# Side-chain swaps in a minibinder against a response regulator receiver domain

The starting design was an 86-residue minibinder that laid two helices and a loop against its target, a response regulator receiver domain-containing protein from Pseudomonadota.

Target sequence: MLRVLLVEDEPDVALVAATVLEDAGYHVTVASDGHEGLEIALQEQPELVVTDFMMPRLDGLEMIERLRLAGFERPIILATAIPEDHLPHHPAYDAYLAKPYGTRELLALVEAFRTQLGF

Starting design: ENEEAKKAFEGLSPEEKERFIDEYFRLYDLIYKAFVLVKNYPLDEEEKEAILKDLKDILKNIHKFPIKRKEAMIKIAQGLIKRVKQ

Predicted complex (target, then binder):
């Protein structure tokens, strides 16, 4: 079973996204900011990370940078309302998803990575 | 309730199944988009009315779908209705 870490500081958004993924058979862990996301990703080694950008304490772009520096090589989806060409920098994320996203679009993207990973 | 929804889905034609799946995702999309709009934007009265209509329609139809966290989704939609009416 593919384990997804969802890093999202809006609890209701996190619940909607997590429920769509859980309905599809994924195991979802939720982190409420980039600092928690960083710790969980390094400790639990989820197969996939979906993260927001604008979060308290540690934003998503900084979280991605620290994950890659620490050797985390698993796929990371950046989901944000900020247009991709307006991001202040571009760490090594694997896909971009514009908010508000279609939940079918989120699921299709996660499914593509699941297939790529061989699950 | 969810077992009944699953059985009803299994009896549908392929075309009917496609429409059902589209409605399932539309339900989540409406809740999510309503939340983003209500939280991040000052809404005029016309926008509030449209969002309230959508949320009420969601609450009427959510029982047709086999949603694992159905009660939580209902609570989110109900909470958004209250927040818009403020």
């Amino acid at each position: 079973m593919l384990r997804v870490l969802l890093v999202e500081d809006e609890p209701d958004v996190a619940l909607v996204a997590a429920t769509v993924l859980e309905d599809a058979g994924y195991h979802v862990t939720v982190a409420s900011d980039g600092h928690e996301g960083l710790e969980i990703a390094l400790q639990e080694q989820p197969e996939l990370v979906v993260t927001d950008f604008m979060m308290p304490r540690l934003d998503g772009l900084e979280m991605i940078e620290r994950l890659r520096l620490a050797g985390f090589e698993r796929p990371i989806i950046l989901a944000t309302a900020i247009p991709e060409d307006h991001l202040p920098h571009h760490p090594a994320y694997d896909a971009y998803l514009a908010k508000p996203y279609g939940t079918r679009e989120l699921l299709a993207l996660v499914e593509a990575f699941r297939t790529q990973l061989g699950f | 309730e969810n077992e009944e929804a699953k059985k009803a889905f299994e009896g549908l034609s392929p075309e009917e199944k496609e429409r059902f799946i589209d409605e399932y995702f539309r339900l989540y999309d409406l809740i999510y988009k309503a939340f983003v709009l209500v939280k991040n934007y000052p809404l005029d009265e016309e926008e509030k009315e449209a969002i309230l209509k959508d949320l009420k329609d969601i609450l009427k139809n959510i029982h047709k779908f086999p949603i694992k966290r159905k009660e939580a989704m209902i609570k989110i939609a109900q909470g958004l209705i209250k927040r818009v009416k403020q």

Binder helix 2 crossed a largely hydrophobic surface, with F25 against target T103, R104 and L107, Y28 over target V16 and V20, and Y32 beside target P100 and Y101. Salt bridges flanked this row, from binder D22 to target R104 and from binder K39 to target E10. The binder loop carrying K68 and R69 met the target's acidic E22 and D23, while helix 4 covered target L15.

All structures and effects on binding described here were computed predictions, not measurements. Each design was built from, and compared with, the best so far, called the incumbent.

## 1. F25E

Swapping binder F25 for glutamate decreased predicted affinity. The ring had rested against target T103, R104 and L107, whereas the variant could not be placed reliably. A charge probably suited this nonpolar contact poorly, even with R104 nearby.

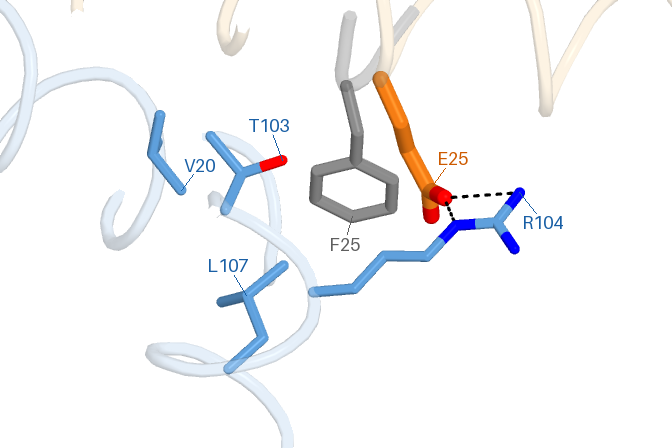
F25E beside target V20, T103, R104 and L107, with the old side chain gray, the new one orange and target residues blue. Only one of the repeated predictions is pictured each time, with dashes for its possible hydrogen bonds; some don't hold up in repeat predictions, and the text doesn't count them.

## 2. I76V

I76V, in binder helix 4, was expected to enhance affinity and became the incumbent. Isoleucine had touched target D12 and L15, while valine, one carbon smaller, reached only D12. It may have fitted more easily, though the contacts alone did not explain the gain.

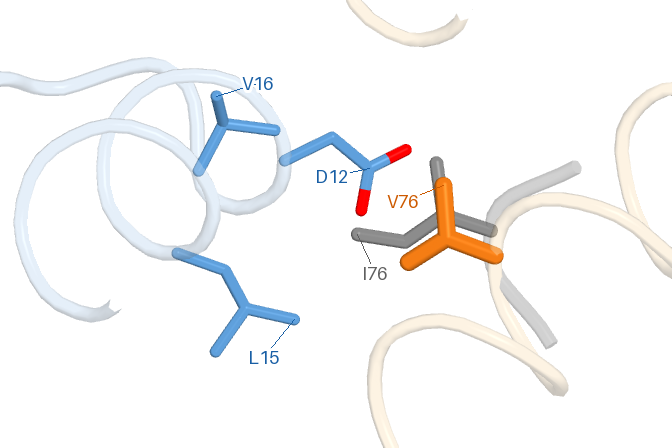
I76V with target D12, L15 and V16.

## 3. I67V

Predicted affinity decreased sharply with I67V in the binder loop. Isoleucine had only grazed target T19 and D23, yet the variant had no dependable binding pose. Such light contacts did not account for the loss; perhaps isoleucine supported the loop's shape.

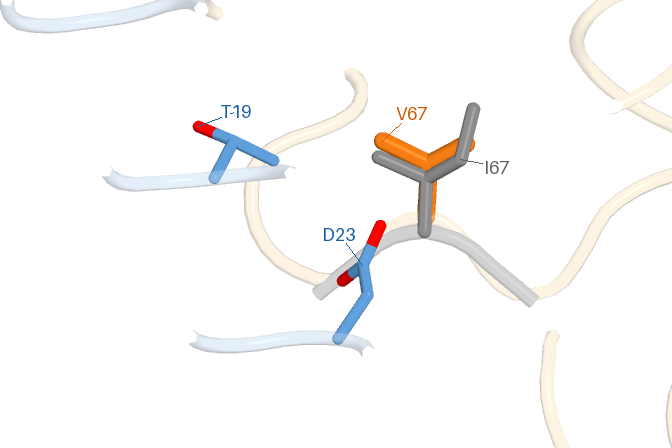
I67V near target T19 and D23.

## 4. P66D

The binder loop swap P66D was expected to reduce affinity. Both residues merely brushed target D23, and binder M73 gained a contact with target T19. Losing proline's rigidity, or bringing a negative charge toward D23, could have been responsible.

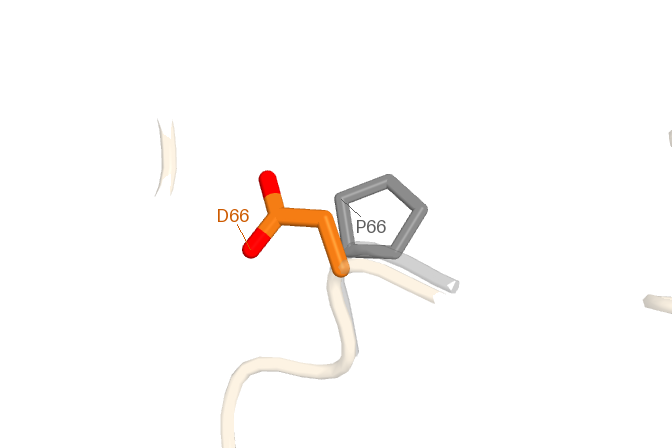
P66D, with no target residue close enough to be drawn.

## 5. M73F

With M73F in binder helix 4, predicted affinity decreased. Phenylalanine kept methionine's contacts with target L15 and V16 and added T19. Despite that reach, a rigid ring may have fitted this helical surface less well than a flexible chain.

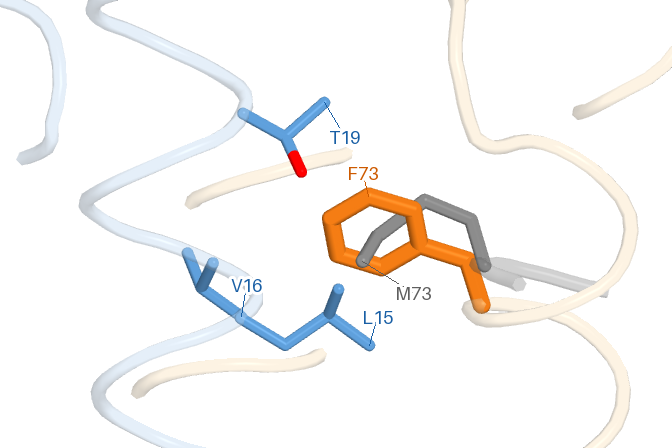
M73F against target L15, V16 and T19.

## 6. D22P

Replacing binder D22 with proline was expected to reduce affinity greatly. The salt bridge to target R104 gave way to a glancing contact. Binder F25 also lost target T103, and binder K68 its packing against target D23, although binder M73 gained target T19. Proline probably distorted helix 2 as well as removing a useful charge.

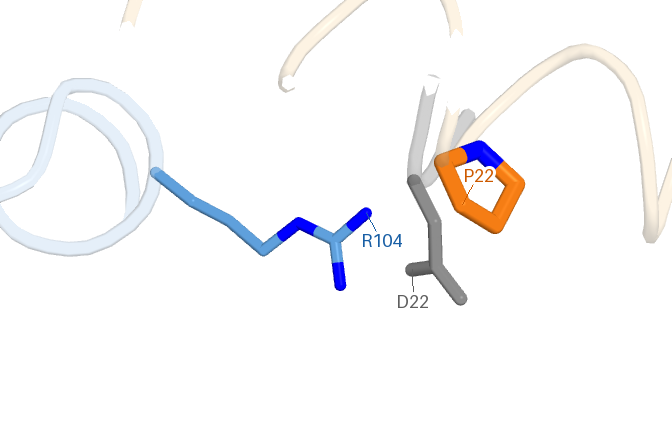
D22P beside target R104.

## 7. F25T

Predicted affinity decreased when binder F25 became threonine. The smaller side chain still met target T103 and R104 but fell short of L107, and binder Y28 lost contact with T103. Threonine seemed too short and polar to replace the ring.

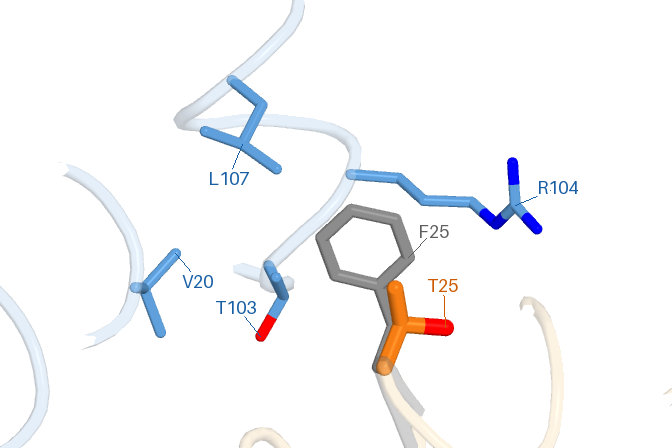
F25T with target V20, T103, R104 and L107.

## 8. Y28L

Y28L, in binder helix 2, brought a large increase in predicted affinity and joined I76V in the incumbent. Tyrosine had lain across target V16, T19, V20 and T103 and hydrogen-bonded to D23; leucine kept only V20 and T103. Binder F25 now reached target V20, while binder R69 lost target T19. A compact aliphatic side chain plausibly let the helix settle better, outweighing the lost hydrogen bond.

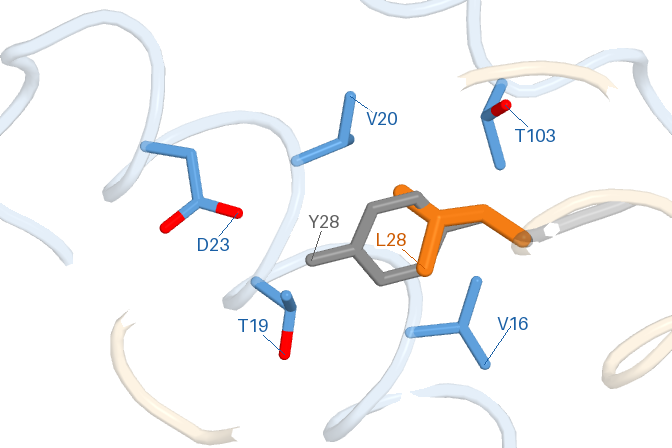
Y28L among target V16, T19, V20, D23 and T103.

## 9. F25W

Tryptophan in place of binder F25 was expected to reduce affinity severely. Phenylalanine had nestled among target V20, T103, R104 and L107, but the variant gave no trustworthy arrangement to inspect. The larger indole probably exceeded the available space.

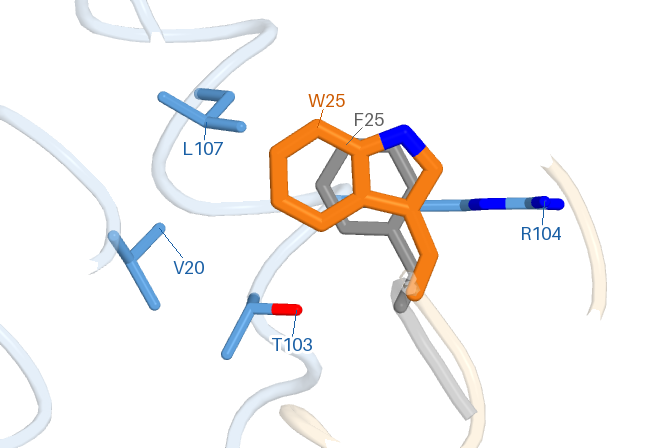
F25W beside target V20, T103, R104 and L107.

## 10. V76I

Restoring isoleucine at binder position 76 decreased predicted affinity. It retained target D12 and regained L15, but binder L28 lost target T103. This agreed with design 2 and suggested that extra bulk on helix 4 could disturb the seating of helix 2.

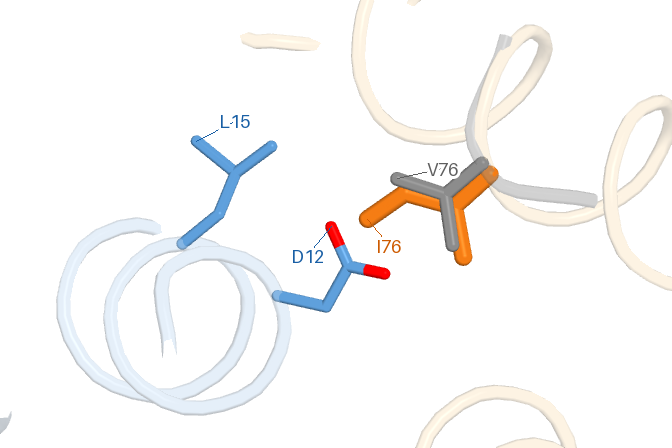
V76I with target D12 and L15.

## 11. F25L

Predicted affinity decreased steeply with the binder swap F25L. Leucine kept target R104 and L107 and made a backbone hydrogen bond to T103, but gave up the ring's packing against V20 and T103. Binder L28 also lost T103, while binder D29 and Y32 gained packing against target T103 and V16, respectively. Hydrophobicity alone apparently could not replace the phenyl shape.

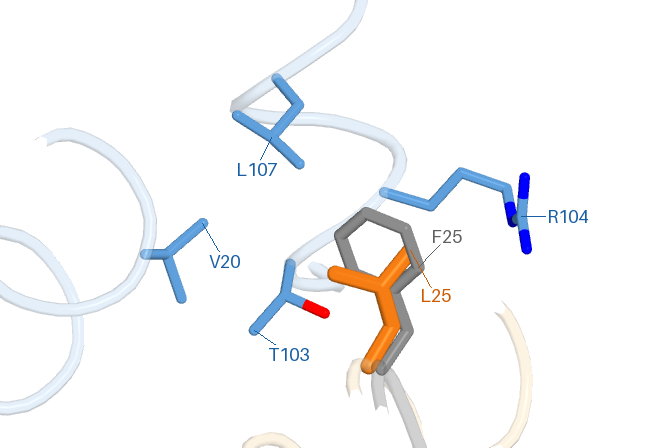
F25L near target V20, T103, R104 and L107.

## 12. K68A

K68A in the binder loop left predicted affinity about the same and was not carried forward. Alanine lost lysine's packing against target E22 and D23 and its hydrogen bond to the E22 backbone. Its own backbone still bonded to D23, and binder Y32 gained target V16. The lysine side chain appeared dispensable.

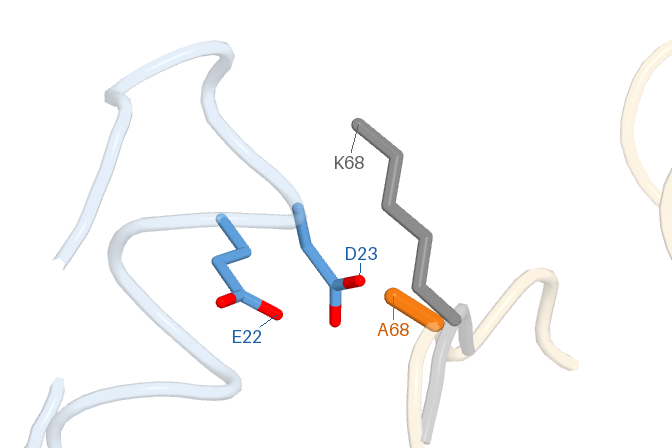
K68A beside target E22 and D23.

## 13. R69N

The binder loop swap R69N was expected to reduce affinity substantially. Arginine had leaned on target L15 and formed a salt bridge with target E22; with asparagine, the binder's placement was uncertain. A short, neutral side chain presumably could do neither job.

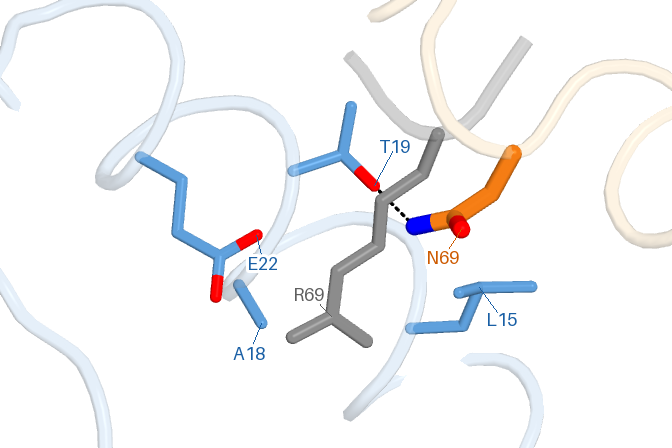
R69N with target L15, A18, T19 and E22.

## 14. F35I

Predicted affinity increased with F35I in binder helix 2, making I76V+Y28L+F35I the incumbent. Phenylalanine had contacted target E10, D12 and V13, whereas isoleucine met only D12, and binder K39 gained a salt bridge to that aspartate. Removing the ring may have opened this acidic patch to the lysine.

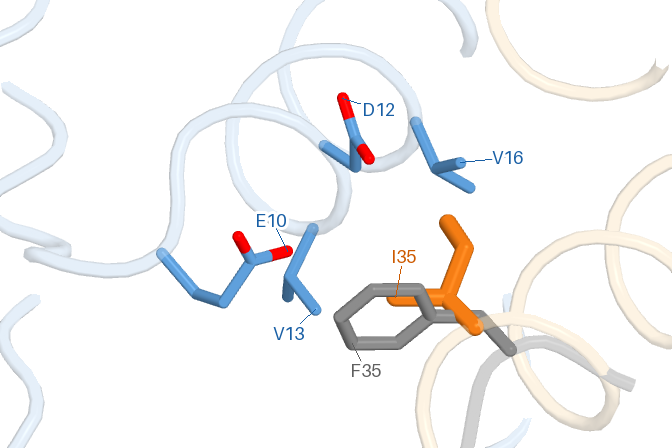
F35I near target E10, D12, V13 and V16.

## 15. R69P

Proline at binder position 69 caused a large decrease in predicted affinity. Arginine had engaged target L15 and E22, and again no reliable complex emerged without it. As with asparagine, lost reach and charge were the likely cause, possibly compounded by proline's constrained backbone.

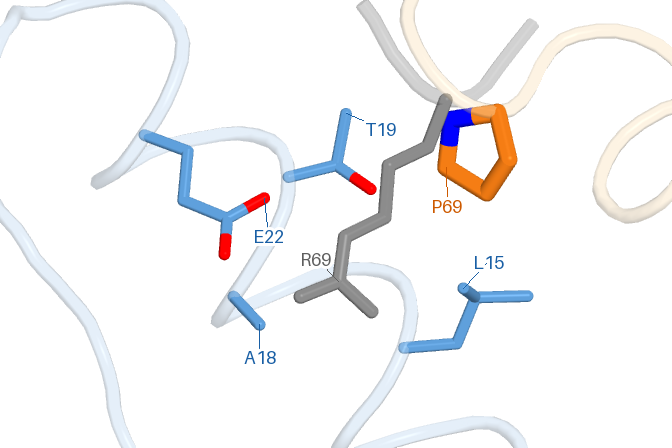
R69P beside target L15, A18, T19 and E22.

## 16. Y32L

Y32L, in binder helix 2, was expected to reduce affinity strongly. Leucine retained target V13 and Y101 but exchanged P100 for V16, and binder L28 lost target T103. Aromatic rings stack well against proline, so the P100 contact may have been hard to replace.

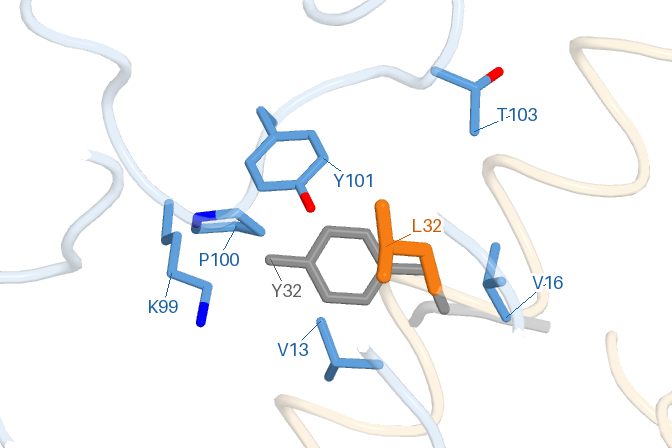
Y32L among target V13, V16, K99, P100, Y101 and T103.

## 17. K68N

Predicted affinity was essentially unchanged by the binder swap K68N, so the incumbent stood. Asparagine gave up lysine's contacts with target E22 and its packing against D23, but kept the backbone hydrogen bond to D23 and added one from its side chain. As with alanine, the backbone seemed to matter most.

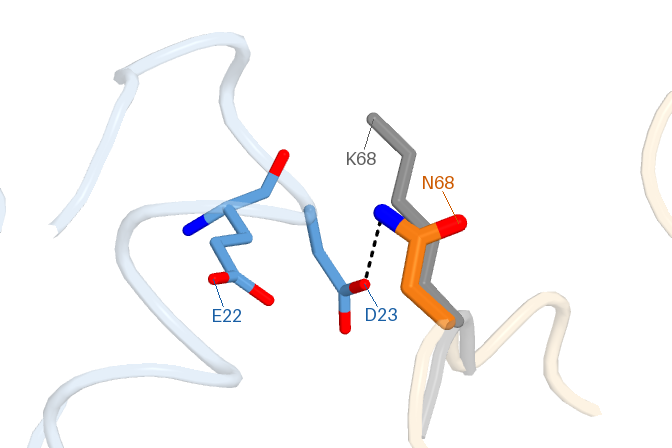
K68N with target E22 and D23.

## The best design and what the target wants

The best was design 14, I76V+Y28L+F35I, with a confidently modelled interface and a predicted affinity far above that of the start.

Final design: ENEEAKKAFEGLSPEEKERFIDEYFRLLDLIYKAIVLVKNYPLDEEEKEAILKDLKDILKNIHKFPIKRKEAMIKVAQGLIKRVKQ

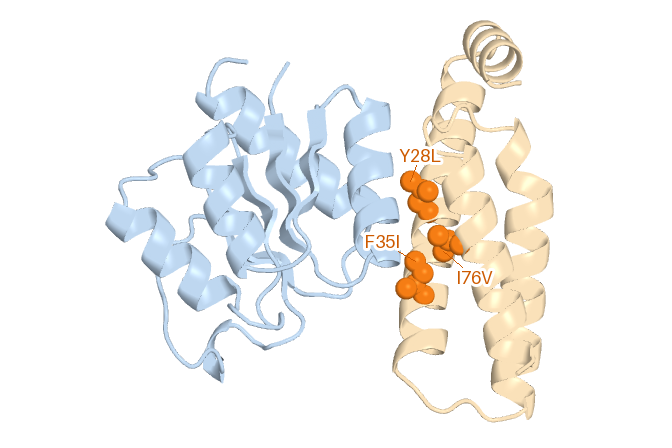
The whole final complex, with the target pale blue, the binder pale orange and side chains that differ from the start as orange spheres.

Along binder helix 2, the predictions favored phenylalanine at 25, where smaller, larger and charged replacements all fared worse, and tyrosine over leucine at 32, beside target P100. They preferred compact aliphatic residues at other binder positions: leucine at 28, isoleucine at 35 and valine at 76. Each touched less of the target than its predecessor, so wider contact was a poor guide to predicted affinity.

Around that core, the predictions favored aspartate at binder 22, facing target R104, and arginine at binder 69, facing target L15 and E22. Binder Y24, D29 and K39 made polar contacts but were never varied, while position 68 tolerated both alanine and asparagine. The predictions argued against proline at binder 22 or 69, phenylalanine in place of M73, and the swaps tried at binder P66 and I67, even though those loop residues scarcely met the target.